The target was a bacterial calcineurin-like phosphoesterase domain-containing protein.

Target sequence: MTTLAVIGDIHAQYHRLNSVLHRIDKEDVDGVLLVGDLGSADLSFSSLRTPERDARYLDSIERVLQMVRSLGVPLLWVPGNHDLSDLEGEGNIDFGTAKIEELVVAGIGGAGPNRFGFCYEWGEDDIRARPEPQADVLLCHCPPANTALDLAMGTHHAGSEAIMERARRHRGFLVCGHIHEAAGAVIIGDCLALNAGALGHPFGRNQVGFICRKDGIDIAIHEDLEANTTSRWERRHA

Starting nanobody, numbered sequentially along the chain: QVQLVETGGGLVQPGGSLRLSCTASGFIFSDYTMTWYRQAPGKQRELVAVIRRIGGPTNYTDSVRGRFTISRDNTKNMVYLQMNSLKPEDTAVYYCNVVGLESWGQGTQVTVSS

Backbone model:
Amino acid sequence: MTTLAVIGDIHAQYHRLNSVLHRIDKEDVDGVLLVGDLGSADLSFSSLRTPERDARYLDSIERVLQMVRSLGVPLLWVPGNHDLSDLEGEGNIDFGTAKIEELVVAGIGGAGPNRFGFCYEWGEDDIRARPEPQADVLLCHCPPANTALDLAMGTHHAGSEAIMERARRHRGFLVCGHIHEAAGAVIIGDCLALNAGALGHPFGRNQVGFICRKDGIDIAIHEDLEANTTSRWERRHA
Amino acid sequence: QVQLVETGGGLVQPGGSLRLSCTASGFIFSDYTMTWYRQAPGKQRELVAVIRRIGGPTNYTDSVRGRFTISRDNTKNMVYLQMNSLKPEDTAVYYCNVVGLESWGQGTQVTVSS
């Protein structure tokens, strides 16, 4: 049995991150996945960058990563659309894969297809052109399109059709964020997809996801620590 | 009321050793992961070492790996940091901390100087 914690769009919300880490520390997790949008708003739009803003942003990234590493378990992450696309650091698996216990995790950072001037945005064909490695978990910042996971403001879908195409071919988990208010899970064919929700503004809450594979069953869990609620989804893997 | 009391700091020559201790109270010590952080003048507090709750796996920041050893005694509610081969860049105030609890002690000063 392998259990991974999933933390959504942190946006340098250190107080909320600390509360979530407290909750994770009570579990016997095998690792942590960060779905992107880790750092401060100093890097909100690429056209507004200054050396001072970059320095504050990079300090915030280092602080977030140090806080999560304090759990003493493996950490894998991808940058979000508010992060630098070339962000360095151990555990960044954008364009790559890594293993936690028996689970292979593949990473896809950034978001698209809409372009708002954030630092890491792509078109659908950029994602379709990427290699599609065998994996148990897709760690994506951007959610699959046209599900509950990408419904923004209750009014429109802001996810990616290319990520949905990958989800339809995937057997295992997909974990995502990006749409802060869309925490929850859905089943897409053989894929159990979870949006962990956000810690950061807007719609940030003390919330956390877990994914677990046990006895041929894939389990996704979302916990809202402010509402003291737990939601659970299952899918037979084998 | 979580309380953390760090001791064992001091002045030491480069290449020397110190052993830091942290006494913890106000929570079920064995249930929590414990950490050491340090803060050099004019710098942000940084993670140094981690020890998991069951006296299990340890981890270290790269600059201290192989030189520092974190350990714990769950019967005494204590965490330790054995620091060997000390360098001037290890000069800082050292703090222990509990993952997920917002409490800091006064810290203990370590100064590495000739």
């Amino acid at each position: 049995m392998t259990t991974l914690a999933v933390i959504g769009d942190i946006h340098a919300q250190y107080h909320r991150l600390n509360s979530v880490l407290h909750r994770i520390d009570k579990e016997d997790v095998d690792g942590v996945l960060l779905v992107g949008d880790l750092g401060s708003a100093d890097l909100s739009f690429s056209s507004l960058r200054t050396p001072e803003r970059d320095a504050r942003y990079l300090d915030s990234i280092e602080r977030v990563l140090q806080m999560v590493r304090s759990l003493g378990v493996p950490l894998l992450w991808v940058p979000g659309n508010h992060d630098l696309s070339d962000l360095e650091g151990e555990g960044n698996i954008d364009f790559g894969t890594a293993k936690i216990e028996e689970l292979v995790v593949a990473g896809i950072g950034g978001a698209g297809p809409n372009r708002f001037g954030f630092c890491y945005e792509w078109g659908e064909d950029d994602i379709r052109a990427r290699p599609e490695p065998q994996a148990d978990v897709l760690l994506c910042h951007c959610p699959p399109a046209n599900t509950a996971l990408d419904l923004a403001m209750g009014t429109h879908h802001a996810g990616s059709e290319a990520i949905m195409e990958r989800a339809r071919r995937h057997r295992g988990f997909l974990v995502c964020g990006h749409i802060h208010e869309a925490a929850g899970a859905v089943i897409i064919g053989d894929c159990l997809a979870l949006n962990a929700g956000a810690l950061g503004h807007p719609f940030g809450r003390n919330q956390v996801g877990f994914i677990c594979r046990k006895d041929g069953i894939d389990i996704a869990i979302h916990e809202d620590l402010e509402a003291n609620t737990t939601s659970r989804w299952e899918r037979r893997h084998a | 009321q979580v309380q953390l009391v760090e001791t064992g700091g001091g002045l030491v020559q480069p290449g020397g050793s110190l052993r830091l201790s942290c006494t913890a109270s106000g929570f079920i010590f064995s249930d929590y992961t414990m950490t050491w952080y340090r803060q050099a003048p004019g710098k942000q507090r940084e993670l140094v070492a981690v020890i998991r709750r069951i006296g299990g796996p340890t981890n270290y920041t790269d600059s201290v790996r192989g030189r520092f050893t974190i350990s714990r005694d769950n019967t005494k509610n204590m965490v330790y940091l054995q620091m060997n081969s000390l360098k001037p860049e290890d000069t800082a105030v050292y703090y222990c901390n509990v993952v997920g609890l917002e409490s800091w002690g006064q810290g203990t000063q370590v100064t590495v100087s000739s």

All structures and outcomes here are computational predictions, not laboratory measurements.

## Round 1: Position 102

The first change was glutamate 102 to aspartate, where the binder's CDR3 packed against the target's Asn18. Once it was introduced, the nanobody became a tighter binder in the prediction, and the variant became the baseline. Asp102 kept the charge on a shorter side chain but only grazed Asn18, so the contacts did not explain the gain.

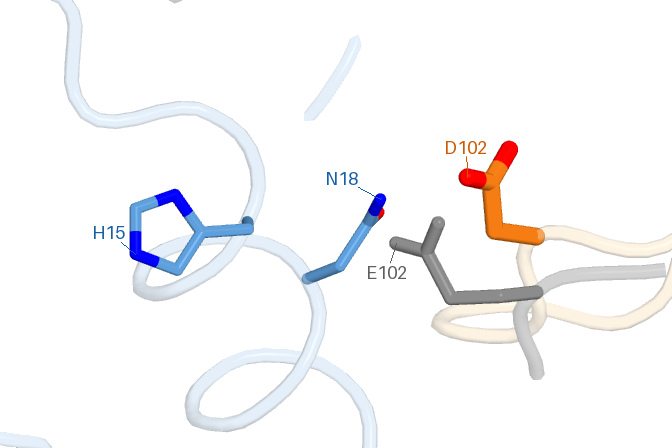
Glutamate 102 to aspartate near His15 and Asn18, with the old side chain gray, the new one orange and target residues blue. The close-ups each come from a single predicted structure, whose polar contacts are dashed; some don't hold up in repeat predictions, and the text doesn't count them.

## Round 2: Position 102

Aspartate 102 to glycine removed the side chain that grazed the target's Asn18. Predicted affinity fell sharply, and the baseline was kept. No reliable complex emerged, perhaps because glycine loosened CDR3 or removed a useful charge.

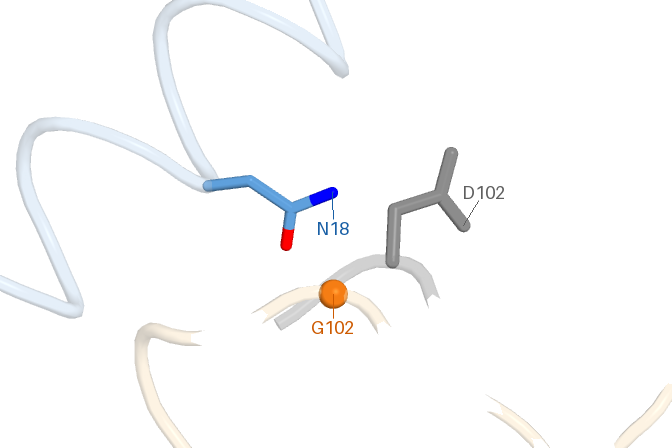
Aspartate 102 to glycine, overlaid on the baseline pose beside Asn18.

## Round 3: Position 32

Tyrosine 32 to isoleucine replaced a CDR1 ring resting against the target's His22. The binder bearing it fell far short of the baseline in predicted binding and was discarded. Its placement was uncertain; isoleucine may have been too short and nonpolar for this site.

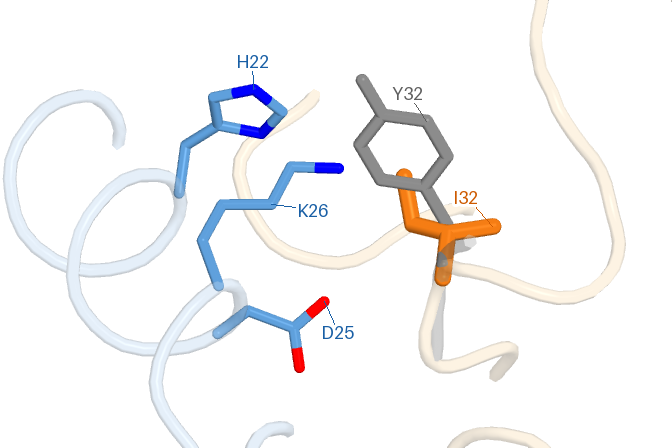
Tyrosine 32 to isoleucine near His22, Asp25 and Lys26.

## Round 4: Positions 33 and 50

Threonine 33 to lysine was paired with valine 50 to alanine. Thr33 had made two hydrogen bonds to the target's Asp25, one involving backbone, while Val50 in CDR2 lay against Ser70 and Gly72. The complex was predicted to form far less readily, and neither change was kept. No dependable pose remained, and either disrupted hydrogen bonding or reduced packing could have been responsible.

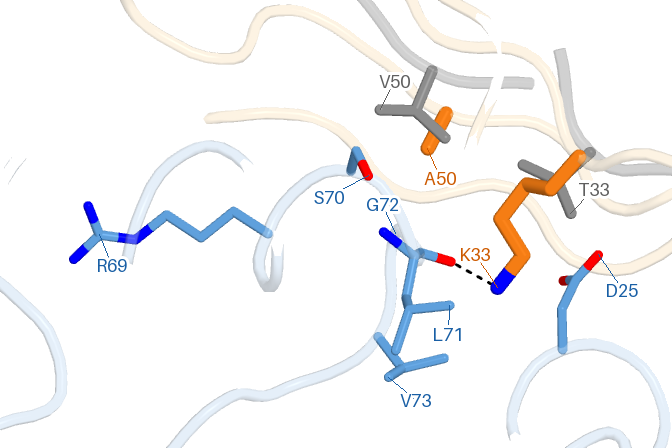
Threonine 33 to lysine and valine 50 to alanine near Asp25, Ser70 and Gly72.

## Round 5: Position 52

Arginine 52 to leucine altered a CDR2 residue lying against the target's loop at Gly72 and Val73. The nanobody became a much weaker predicted binder, so Arg52 stayed. The variant could not be placed reliably. Arginine's reach and charge may have mattered near the target's acidic Asp25 and Asp28.

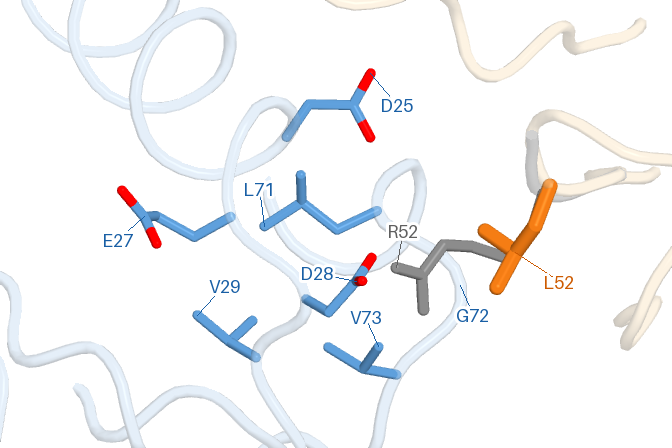
Arginine 52 to leucine, overlaid on the baseline pose near Asp25, Asp28, Gly72 and Val73.

## Round 6: Position 99

Valine 99 to glutamate put a charge where CDR3 packed against the target's Leu21, Asp25 and Ser70. Computed affinity dropped steeply, and the change was rejected. No convincing arrangement was found, plausibly because a carboxylate would be partly buried beside leucine and repelled by Asp25.

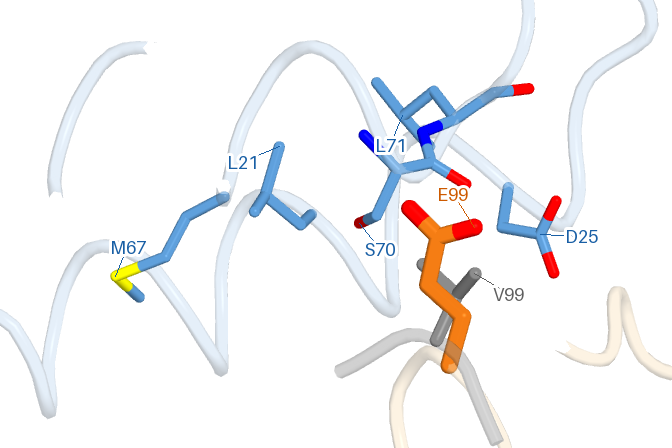
Valine 99 to glutamate, overlaid on the baseline pose near Leu21, Asp25 and Ser70.

## Round 7: Position 52

Arginine 52 to isoleucine placed a branched hydrocarbon at the contact with the target's Gly72 and Val73. This binder greatly underperformed the baseline in the prediction and was set aside. As with leucine, its pose was unresolved, suggesting that a short hydrophobic group could not replace arginine.

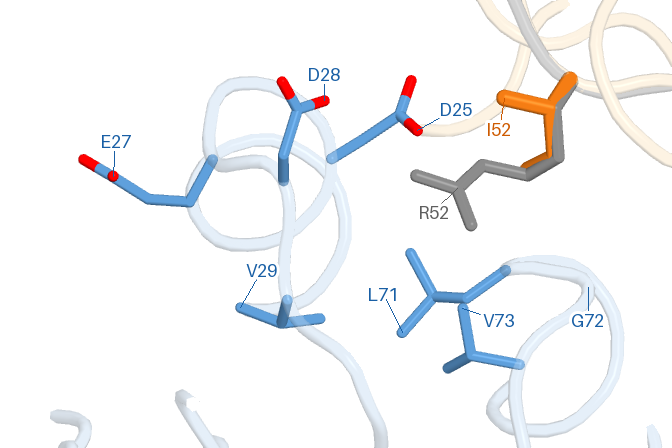
Arginine 52 to isoleucine, overlaid on the baseline pose near Asp28, Gly72 and Val73.

## Round 8: Position 102

Aspartate 102 to tryptophan added bulk at the marginal contact with the target's Asn18. The complex was expected to form less readily, and Asp102 was retained.

Trp102 packed against the target's Arg63, Gln66 and Met67. The binder's Tyr37 and Asn59 gained hydrogen bonds to the backbone of Gln66 and Gly72, respectively, and Arg52 formed a salt bridge with Asp25. However, framework residue Gln44 lost its packing against the target's Asp59, and Leu47 lost its packing and backbone hydrogen bond with Gln66. The indole apparently shifted the binder at the expense of these framework contacts.

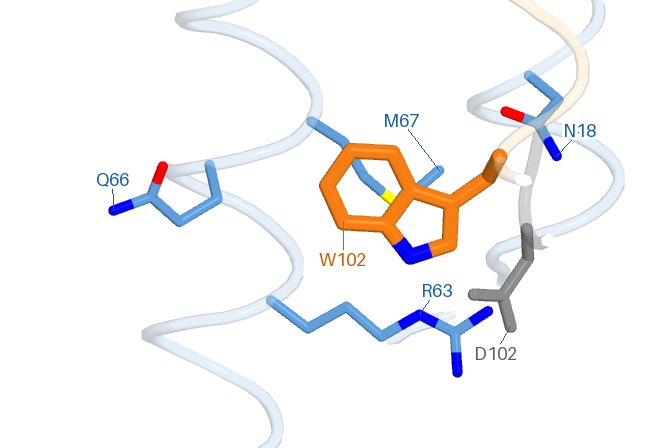
Aspartate 102 to tryptophan near Asn18, Arg63, Gln66 and Met67, with the old binder overlaid on the new pose.

## Round 9: Positions 52 and 100

Arginine 52 to glutamate accompanied glycine 100 to asparagine. Arg52 had rested on the target's Gly72 and Val73, while Gly100 brushed Asn18 and His22. With both introduced, modelled binding became far weaker, and the baseline stood. No trustworthy pose resulted. Charge reversal near acidic target residues or crowding at position 100 could each have contributed.

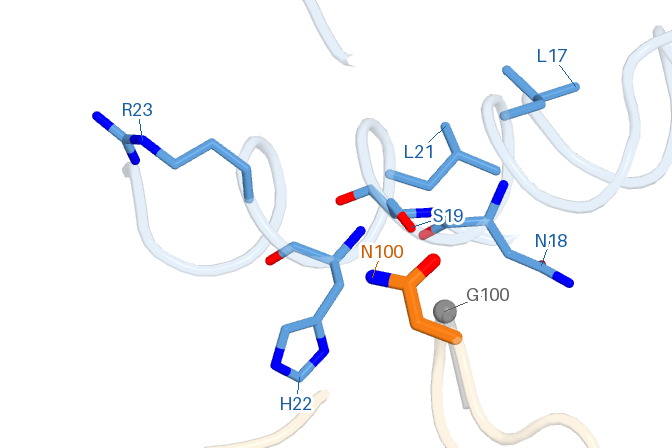
Glycine 100 to asparagine, overlaid on the baseline pose near Asn18, Leu21 and His22.

## Round 10: Position 53

Arginine 53 to histidine altered a CDR2 residue that hydrogen-bonded to the backbone of the target's Asp25 and formed a salt bridge with Asp28. Predicted affinity rose, giving a new baseline. His53 kept the hydrogen bond without the salt bridge, while the binder's Asn59 gained packing and a hydrogen bond to the target's Gly72 backbone. The compact ring may have let CDR2 settle more favorably.

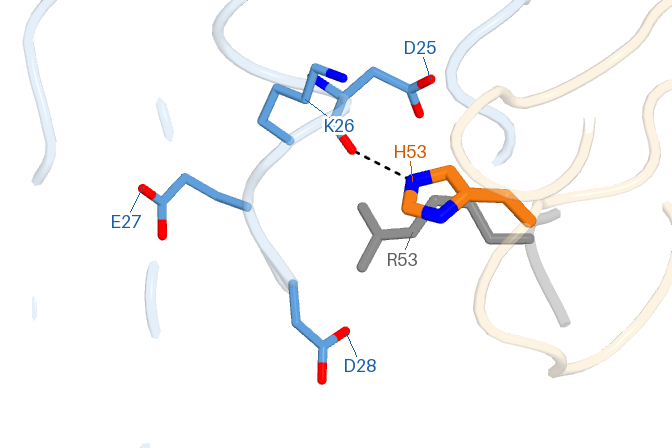
Arginine 53 to histidine near Asp25 and Asp28.

## Round 11: Position 53

Histidine 53 to asparagine exchanged the ring bonded to the target's Asp25 backbone for an amide. The resulting binder was predicted to perform far below the baseline, so His53 remained. Its pose was indeterminate. Asparagine can also donate hydrogen bonds, but perhaps lacked the reach of histidine or arginine.

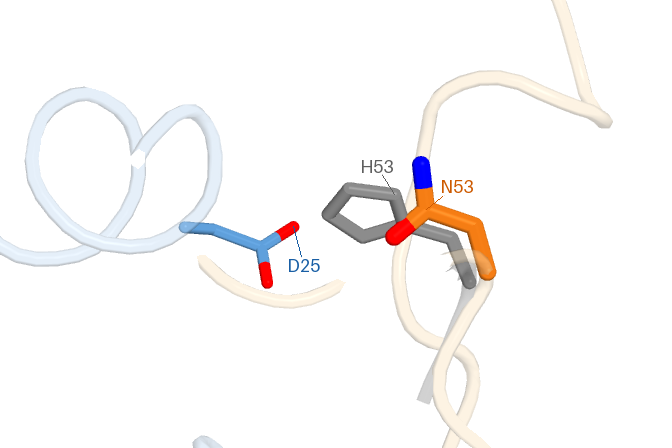
Histidine 53 to asparagine beside Asp25.

## Round 12: Position 32

Tyrosine 32 to arginine replaced a ring that now contacted the target's His22 and Lys26. The complex was predicted to form more readily, and this variant became the baseline. Arg32 packed against His22, hydrogen-bonded to it and formed a salt bridge with Asp25. Its long, positively charged side chain probably preserved packing while complementing the helix's polar face.

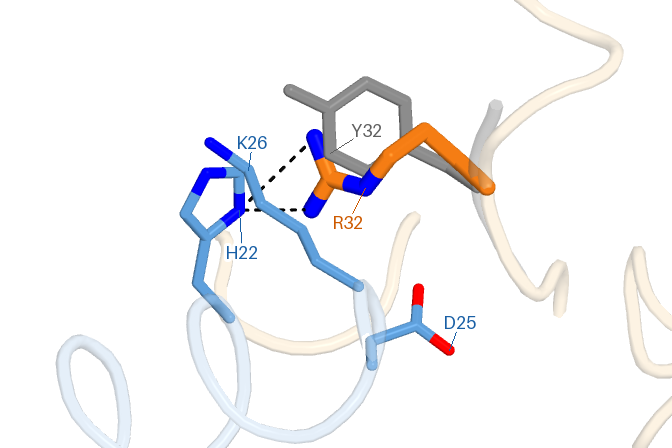
Tyrosine 32 to arginine near His22, Asp25 and Lys26.

## Round 13: Positions 35 and 100

Threonine 35 to serine was combined with glycine 100 to arginine. Thr35 had packed against the target's Ser70, and Gly100 had lightly touched Asn18, Leu21 and His22. The nanobody became a far weaker predicted binder, and both changes were dropped. Without a credible pose, the loss of threonine's methyl group could not be separated from possible crowding by arginine.

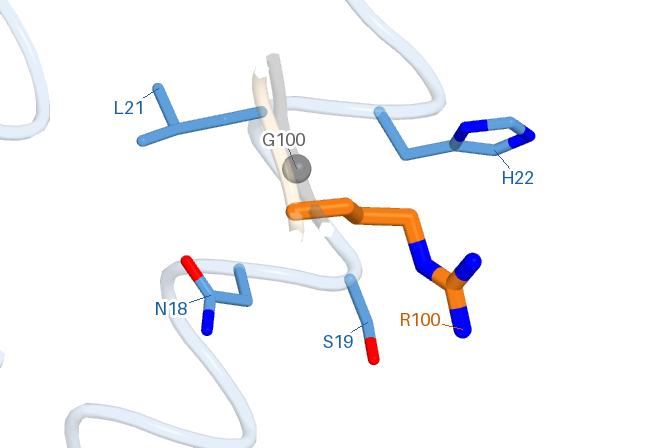
Glycine 100 to arginine near Asn18, Leu21 and His22.

## Round 14: Position 32

Arginine 32 to tryptophan put an aromatic side chain in place of one engaging the target's His22 and Asp25. Modelled affinity fell markedly, and Arg32 was kept. Trp32 packed against His22, Asp25 and Lys26 but made neither the hydrogen bond nor the salt bridge. Since tyrosine and isoleucine had also fared worse than arginine, those polar interactions seemed more valuable than bulk.

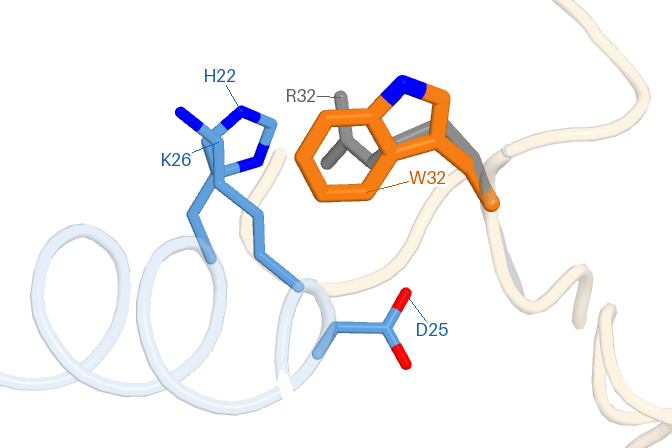
Arginine 32 to tryptophan near His22, Asp25 and Lys26.

## Round 15: Positions 31 and 57

Aspartate 31 to glutamate in CDR1 came with proline 57 to serine in CDR2. Asp31 had only skimmed the target's Asp25, and Pro57 had no persistent contact. The binder bearing both outperformed the baseline in the prediction and replaced it. The contacts were unchanged at both positions and offered no explanation, so neither change could be credited alone.

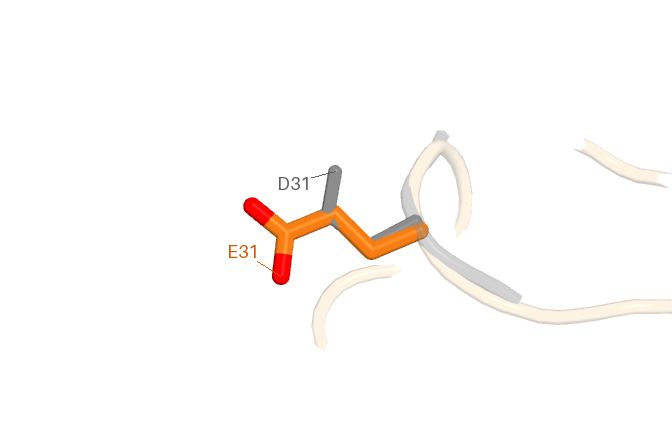
Aspartate 31 to glutamate, with no target residue close enough to be drawn.

## The resulting design

The best design overall carried Glu31, Arg32, His53, Ser57 and Asp102. It had a confidently modelled interface and was predicted to bind far better than the starting nanobody.

Final sequence: QVQLVETGGGLVQPGGSLRLSCTASGFIFSERTMTWYRQAPGKQRELVAVIRHIGGSTNYTDSVRGRFTISRDNTKNMVYLQMNSLKPEDTAVYYCNVVGLDSWGQGTQVTVSS

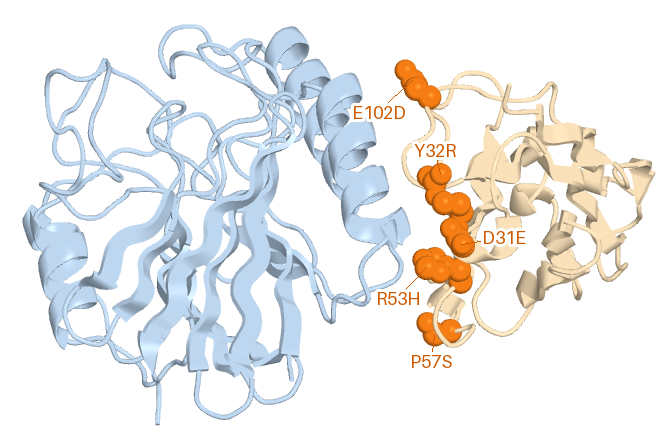
The final complex, with the target pale blue, the binder pale orange and side chains differing from the start as orange spheres.

The predictions favored polar partners around the target's His22 and Asp25: arginine at binder position 32, threonine at 33 and histidine at 53. Compact, uncharged side chains packed around the target's Ser70, with Val99 also reaching Leu21 and Leu71, although Thr33, Thr35 and Val50 were never tested alone. Arg52 and Asn59 met the target's loop at Gly72, while framework residues Gln44, Arg45 and Leu47 held the helix bearing Asp59 and Gln66. Aspartate was the preferred residue at binder position 102.

The predictions disfavored isoleucine or tryptophan at 32, short hydrophobic side chains at 52, asparagine at 53, a negative charge at 99, and glycine or tryptophan at 102. Replacing Gly100 also appeared risky, though that evidence came only from paired changes.